# Side-chain replacements in a nanobody against ribosomal protein uL30m

The target is large ribosomal subunit protein uL30m from Mytilinidiaceae.

Target sequence: MAYFRITLMRSAIGLPAQRKGVLAALGLRKRMATVYHPVTPDVAGQIMAVKELLDVAEVETALTKAEMKDQRRPERGYVVERRAGAGLE

Starting nanobody, with residues numbered sequentially: QVQLQESGGGLVQAGGSLRLSCAASGISISDSAMAWYRQTPGKQRERIAIIIDAGLTFYVDSVKGRFTISRDDAKNTMYLQMNSLIPEDTAVYYCNLFRYFGDDRDEFWGRGTQVTVSS

In silico complex, binder last:
């Protein structure tokens, strides 16, 4: 199954709440974060709504969070991995 | 009131080409993702291509390199250029439109157009 690889390339600061809501539904919280979603028209519609902020590619395999962490720069001292849903900041 | 109308299907010899069109009315495609599906008798409808814009297109492996999805938002029409056709491409081809607009989620389908590839 093919996946969209989606990276948030620009800050969402100053965007209307509707657009921030689409980014949140995609799981994109901070600049340069990357998520994977199945290639479906539903996800494509979400991408279309915020396309100007994104880099999108098709890949054959979705990386897990652990695999994505291994691909990131090794000099990071820590990464905040937990999301408790609403209220986490 | 929203209608998607496929056209351009027909009979073609293997190795040939066809260009399918999907014209939309009652809705603008400019803020929508669109897709082509196909279905052979007795099988489930298969998604073969998705277009977000000219630089963001996605294909299943069986059509990569042979089919090209495109769109012309000024004409409110999506296209599928089908090259190097083989008999296995014989199917009814459907266009699909998907749009998020605020909290609304809209999905529409065309009636389909028959493509038949003879050897």
């Amino acid at each position: 199954m093919a996946y969209f690889r989606i990276t948030l390339m620009r800050s969402a600061i100053g965007l209307p709440a509707q657009r921030k809501g689409v980014l949140a539904a995609l799981g994109l919280r901070k600049r340069m974060a990357t998520v994977y979603h199945p290639v479906t028209p539903d996800v494509a519609g979400q991408i279309m709504a915020v396309k100007e902020l994104l880099d999108v590619a098709e890949v054959e395999t979705a990386l897990t969070k652990a695999e994505m962490k291994d691909q990131r720069r090794p000099e990071r001292g820590y990464v905040v991995e937990r999301r408790a849903g609403a209220g986490l900041e | 009131q929203v209608q998607l109308q496929e056209s351009g299907g027909g009979l073609v010899q293997a190795g040939g080409s066809l260009r399918l069109s999907c014209a939309a009315s009652g809705i603008s495609i400019s803020d929508s993702a669109m897709a082509w599906y196909r279905q052979t008798p007795g099988k489930q409808r298969e998604r073969i291509a998705i277009i977000i814009d000219a630089g963001l297109t996605f294909y299943v492996d069986s059509v990569k390199g042979r089919f090209t999805i495109s769109r012309d938002d000024a004409k409110n029409t999506m296209y599928l250029q089908m090259n190097s056709l083989i008999p296995e491409d014989t199917a009814v081809y459907y266009c699909n439109l998907f749009r998020y607009f605020g909290d609304d989620r809209d999905e529409f389908w065309g009636r389909g157009t028959q493509v038949t590839v003879s050897s």

Every structure here, and every gain, loss or lack of change, is a computational estimate rather than a measurement.

## Ile52→Thr

The starting nanobody is the incumbent. It has no reliable pose, so its Ile52, in CDR2, has no assignable partner. With threonine there, the modelled interface deteriorates. The pose remains uncertain, leaving no contacts to explain why.

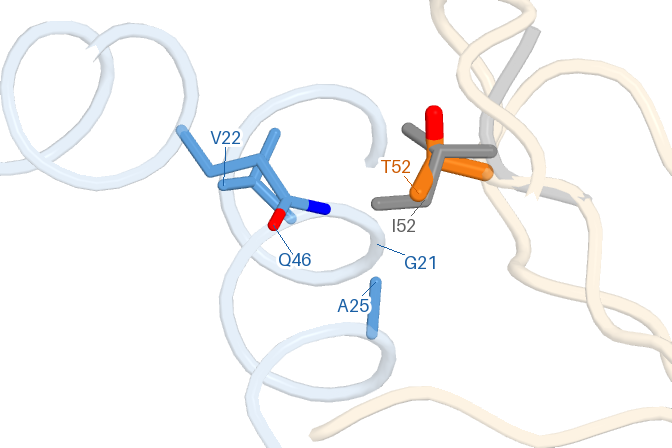
Ile52→Thr near target Gly21, Val22 and Gln46, with the old binder overlaid on the new pose (old side chain gray, new orange, target residues blue). Here and below, any dashes link polar atoms that lie close in one sampled model; a bond that most other predictions lack is treated as absent in the text.

## Ala33→Val and Thr57→Lys

Neither Ala33 in CDR1 nor Thr57 in CDR2 has a dependable contact. Replacing both leaves the modelled interface about level and the pose unresolved, so the incumbent stays.

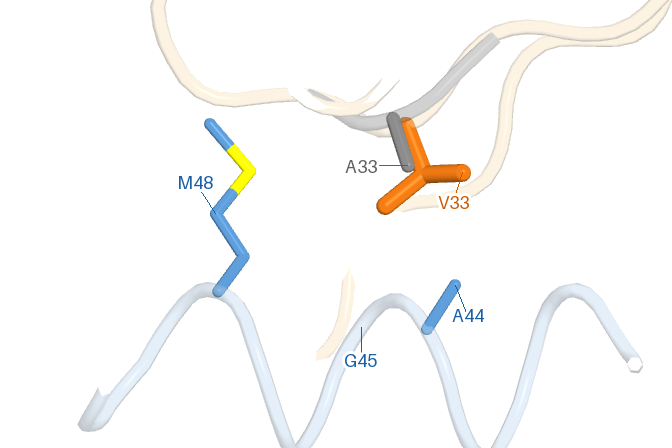
Ala33→Val near target Ala44, Gly45 and Met48, with the old binder overlaid on the new pose.

## Ser32→Ala

This replacement removes a CDR1 hydroxyl with no established partner. The modelled interface is essentially unchanged, and the binder still cannot be placed reliably.

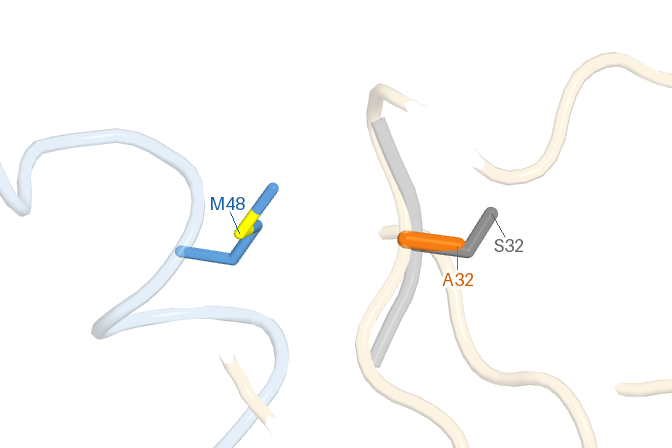
Ser32→Ala near target Met48.

## Ile52→Tyr and Leu56→Ala

One CDR2 side chain grows and another shrinks, neither having defined contacts. The modelled interface deteriorates. Without a trustworthy pose, the cause stays open.

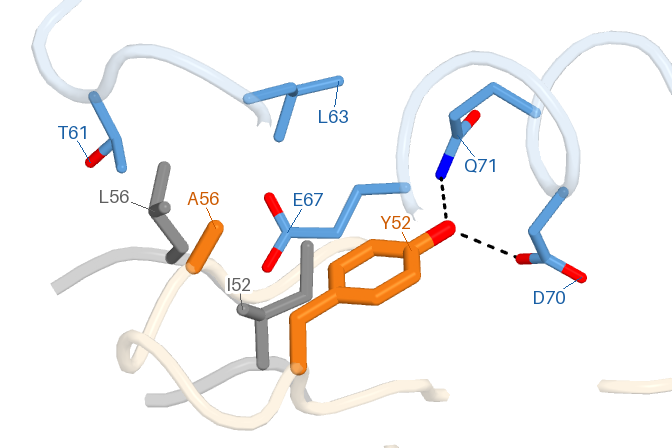
Ile52→Tyr and Leu56→Ala near target Leu63, Glu67 and Gln71, with the old binder overlaid on the new pose.

## Asp53→Tyr and Phe58→Ser

CDR2 trades a charge for a ring at 53, and a ring for a small hydroxyl at 58. Neither old residue has a dependable partner. The modelled interface improves greatly, and this design becomes the incumbent.

A credible pose now emerges. Tyr53 lies against target Lys51, while Ser58 meets target Val39 and hydrogen-bonds to target Glu58. Plausibly the ring covers lysine's hydrocarbon stem while serine fits where an acid needs a donor, but their separate contributions are unknown.

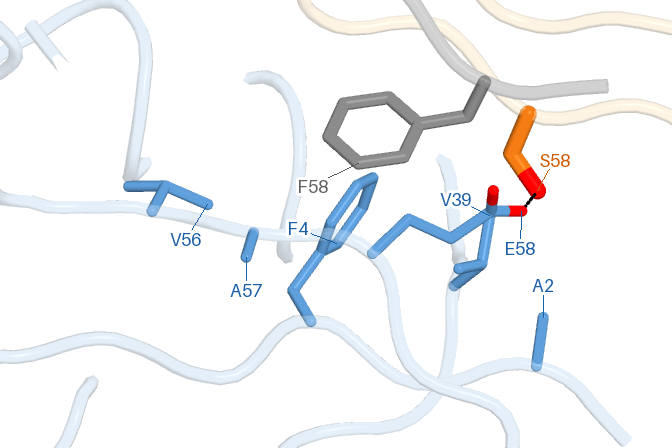
Phe58→Ser near target Phe4, Val39 and Glu58.

## Phe98→Asp

In CDR3, Phe98 rests on target Pro41 and Gly45. Putting aspartate there makes the modelled interface deteriorate. Asp98 still reaches the proline, but loses the glycine and sits close to target Asp42. Charge repulsion and lost nonpolar cover are the likely costs.

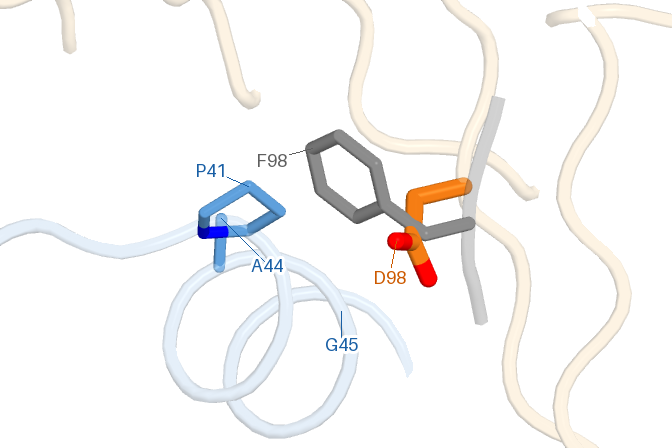
Phe98→Asp near target Pro41, Ala44 and Gly45.

## Ser32→Thr

The binder's Ser32 only grazes target Met48. With threonine, the modelled interface holds steady, and the incumbent stays. The contact remains marginal, so the added methyl probably finds little to cover.

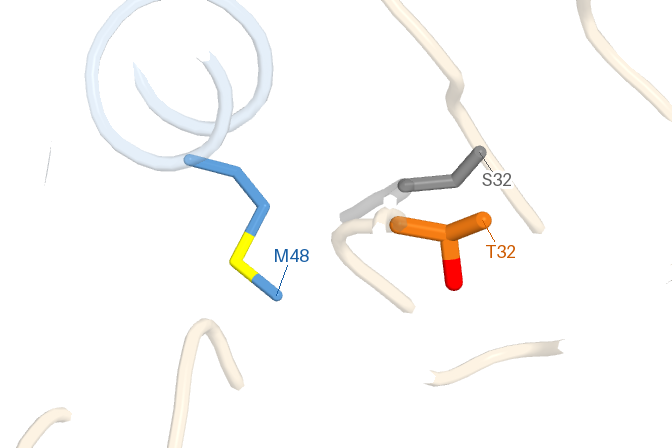
Ser32→Thr near target Met48.

## Ser32→Arg and Ser58→Leu

The binder's Ser32 brushes target Met48, and its Ser58 contacts target Val39 and Glu58. When both are enlarged, the modelled interface deteriorates sharply and the pose becomes uncertain. Leucine cannot supply serine's hydrogen bond, though the bulky arginine may also be responsible.

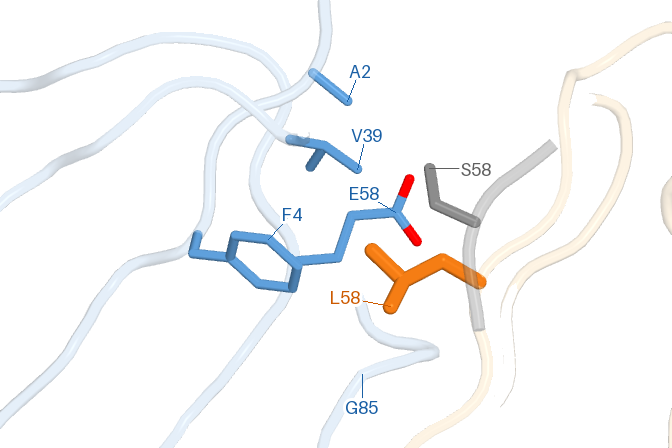
Ser58→Leu near target Phe4, Val39 and Glu58.

## Ser58→Phe and Phe101→Gly

This design restores the original ring in place of Ser58, the donor to target Glu58, and strips CDR3's Phe101, which skims target Gln18. A large deterioration of the modelled interface follows, with no reliable pose. The lost hydrogen bond could explain it, as could a loop loosened by glycine.

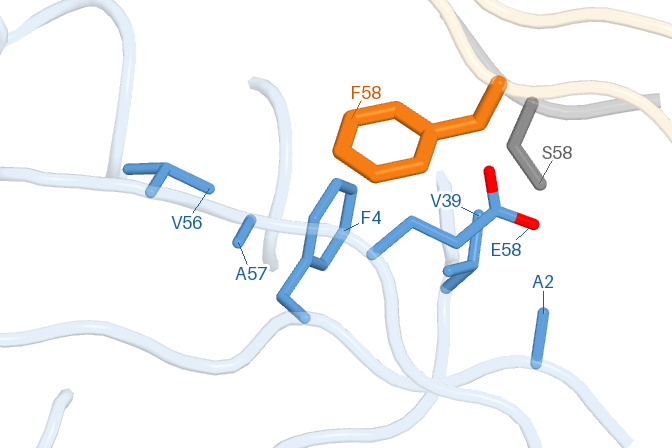
Ser58→Phe near target Phe4, Val39 and Glu58.

## Ala33→Trp and Thr57→Arg

The binder's Ala33 sits against target Ala44, while Thr57 scarcely reaches target Glu58. The modelled interface deteriorates severely, and the binder loses its defined placement. Tryptophan may be too large for a spot so near the target helix, although its effect cannot be separated from arginine's.

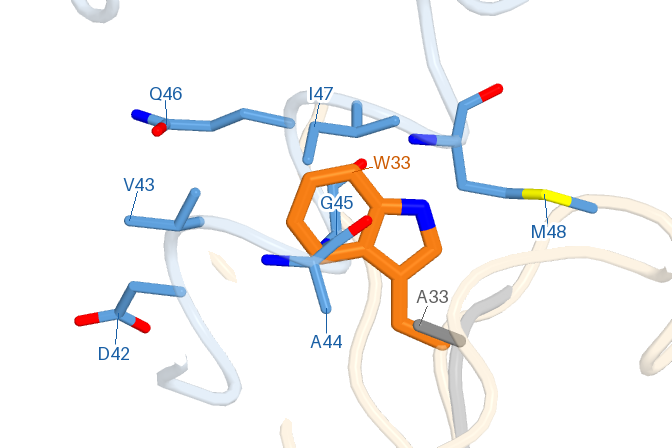
Ala33→Trp near target Ala44, Gly45 and Met48, with the variant overlaid on the earlier pose.

## Tyr53→Phe and Arg105→His

The binder's Tyr53 leans on target Lys51, and Arg105 in CDR3 forms a salt bridge with target Asp42. Together the replacements make the modelled interface deteriorate. Phe53 only brushes target Ile47 and Met48, and His105 holds no lasting contact. Histidine, shorter and mostly neutral, is probably a poor partner for the acid, and the missing tyrosine hydroxyl may matter too.

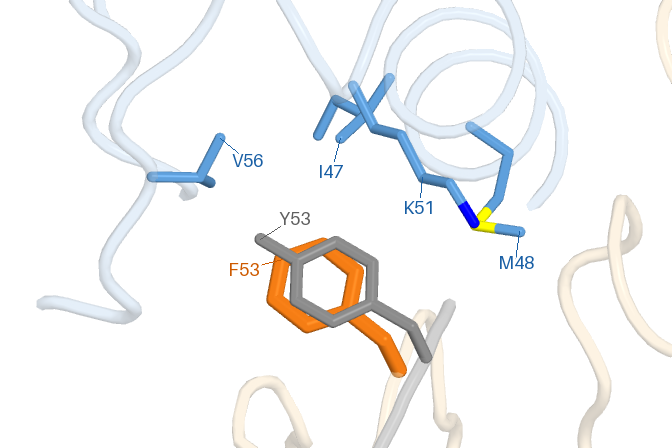
Tyr53→Phe near target Ile47, Met48 and Lys51.

## Ile50→Leu

Ile50 in CDR2 nestles against target Ala44. Its isomer makes no appreciable difference to the modelled interface and is not kept. Leu50 meets the same alanine, suggesting that either shape serves, although the binder's Ser58 no longer packs against target Glu58.

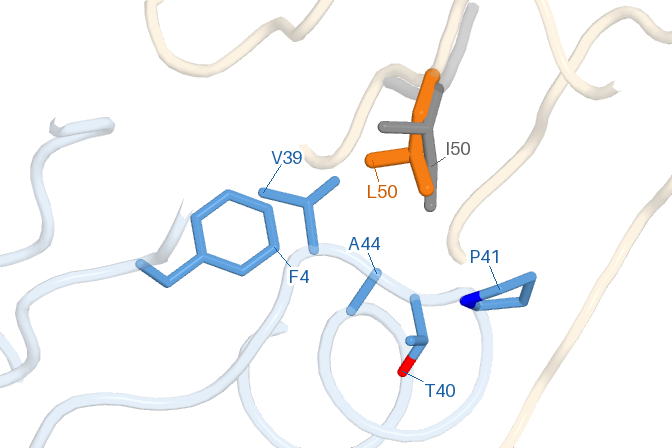
Ile50→Leu near target Val39, Pro41 and Ala44.

## Ser58→Arg and Arg105→Tyr

The binder's Ser58 hydrogen-bonds to target Glu58, and Arg105 pairs with target Asp42. Here the modelled interface deteriorates heavily, leaving no dependable pose. Arginine at 58 could in principle pair with glutamate, but it may not fit, and tyrosine at 105 cannot form a salt bridge.

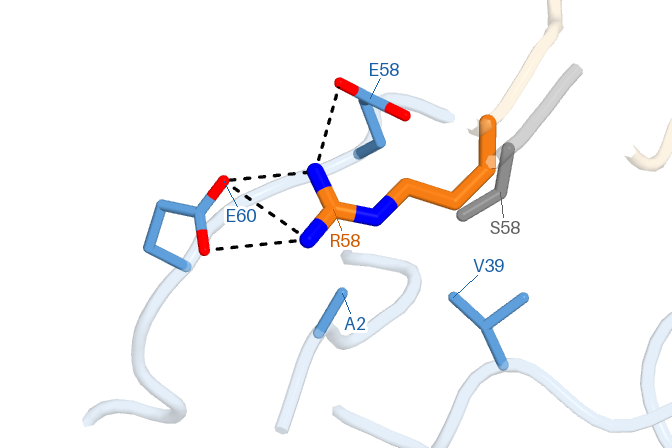
Ser58→Arg near target Val39, Glu58 and Glu60.

## Ser58→Phe and Phe101→Tyr

The binder's Ser58, bonded to target Glu58, again becomes phenylalanine, while Phe101, lightly touching target Gln18, gains a hydroxyl. The modelled interface deteriorates greatly.

Phe58 contacts target Phe4, Val39 and Glu58 without the hydrogen bond, and Tyr101 has no stable partner. The binder's Ile50 gains target Val39, but Leu56 loses target Phe4. The ring may displace its neighbour, so that new packing fails to repay what is lost, though Tyr101 could share the blame.

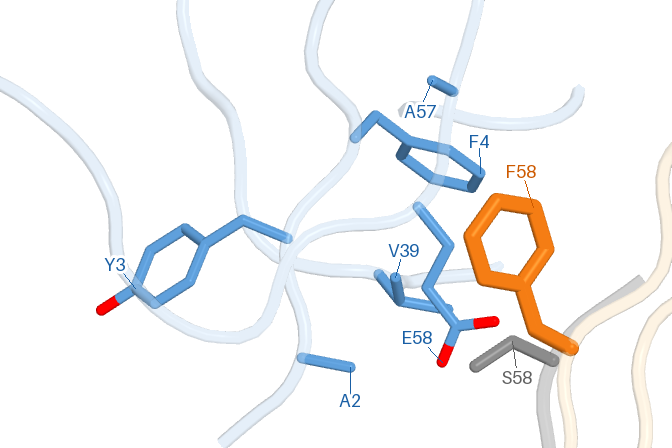
Ser58→Phe near target Phe4, Val39 and Glu58.

## Ser32→Ala and Ala33→Val

In CDR1, Ser32 grazes target Met48 and Ala33 rests on target Ala44. The modelled interface improves, and both replacements join the incumbent.

Ala32 and Val33 keep the same partners, and the binder's Ile52 loses target Ile47, so the contacts do not explain the gain. A snugger nonpolar fit is possible. Both replacements appeared earlier in neutral designs that lacked a reliable pose, which suggests that their value depends on context or on each other.

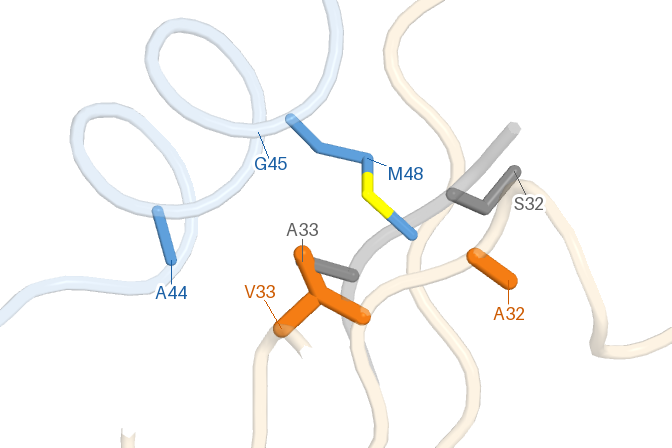
Ser32→Ala and Ala33→Val near target Ala44, Gly45 and Met48.

## Tyr53→Ala and Leu56→Glu

In CDR2, Tyr53 covers target Lys51, and Leu56 contacts target Phe4 and Val56. With both replaced, the modelled interface deteriorates drastically and the pose is no longer reliable. Removing the ring and setting a charge against a hydrophobic patch are both plausible causes.

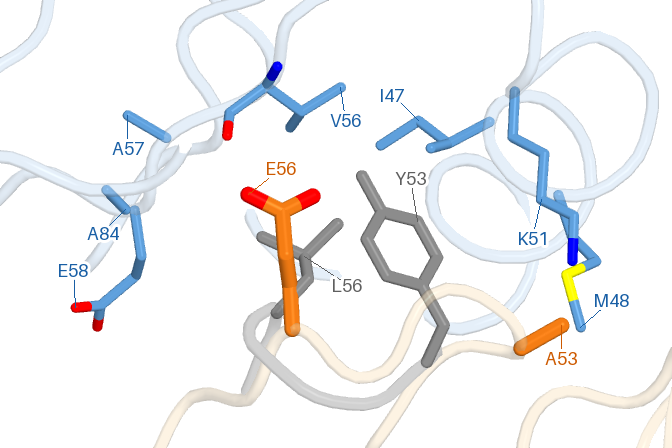
Tyr53→Ala and Leu56→Glu near target Met48, Lys51 and Val56, with the variant overlaid on the earlier pose.

## Gly102→Ile

Gly102 in CDR3 makes only glancing contact with target Gln18. Isoleucine improves the modelled interface and is kept. It settles against target Gly21 and Val22, probably because the helix glycine leaves room for a branched side chain and the valine offers a nonpolar partner.

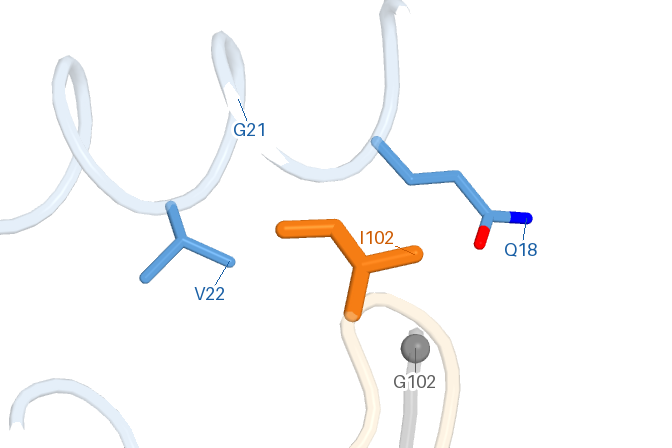
Gly102→Ile near target Gln18, Gly21 and Val22.

## The resulting nanobody

The best design carries Ser32→Ala, Ala33→Val, Asp53→Tyr, Phe58→Ser and Gly102→Ile. Its modelled interface is greatly improved over the start, and its pose is predicted with confidence.

Final sequence: QVQLQESGGGLVQAGGSLRLSCAASGISISDAVMAWYRQTPGKQRERIAIIIYAGLTSYVDSVKGRFTISRDDAKNTMYLQMNSLIPEDTAVYYCNLFRYFIDDRDEFWGRGTQVTVSS

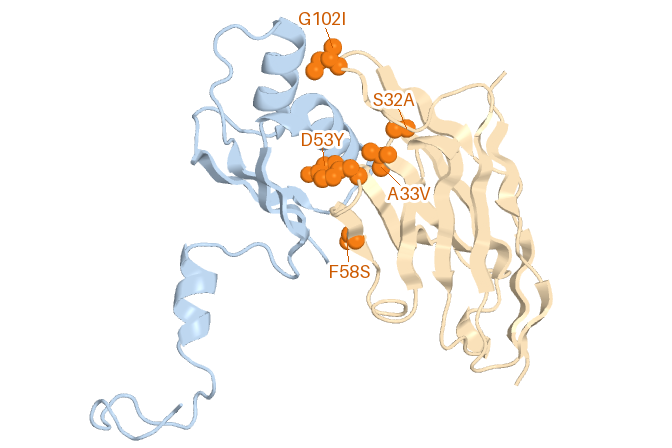
The final complex, with the target pale blue, the binder pale orange and side chains that differ from the start as orange spheres.

## What this target wants from a binder

The predictions favor nonpolar cover over the target helix spanning Pro41 to Lys51. Binder Val33 meets target Ala44, Ile52 meets Ala44 and Met48, and the rings of Phe98, Tyr100 and Tyr53 cover Pro41, Gly45 and Lys51, respectively. On either side, aliphatic residues suit: binder Leu56 on target Phe4 and Val56, and Ile102 on target Gly21 and Val22.

For the target's acids, the predictions favor a small donor at binder position 58 for Glu58 and arginine at 105 for Asp42, though neither was tested alone. In the framework, Lys64 pairs with target Glu60, which also lies near the like-charged binder Asp61, and Arg47 hydrogen-bonds to the backbone of target Val39. Both remain untested. Small residues are tolerated at binder position 32, and either isoleucine or leucine at 50.

The clearest thing to avoid is aspartate at binder position 98. Evidence from paired replacements also argues against bulk at 58, tryptophan at 33, an acid at 56, and giving up Tyr53 or Arg105.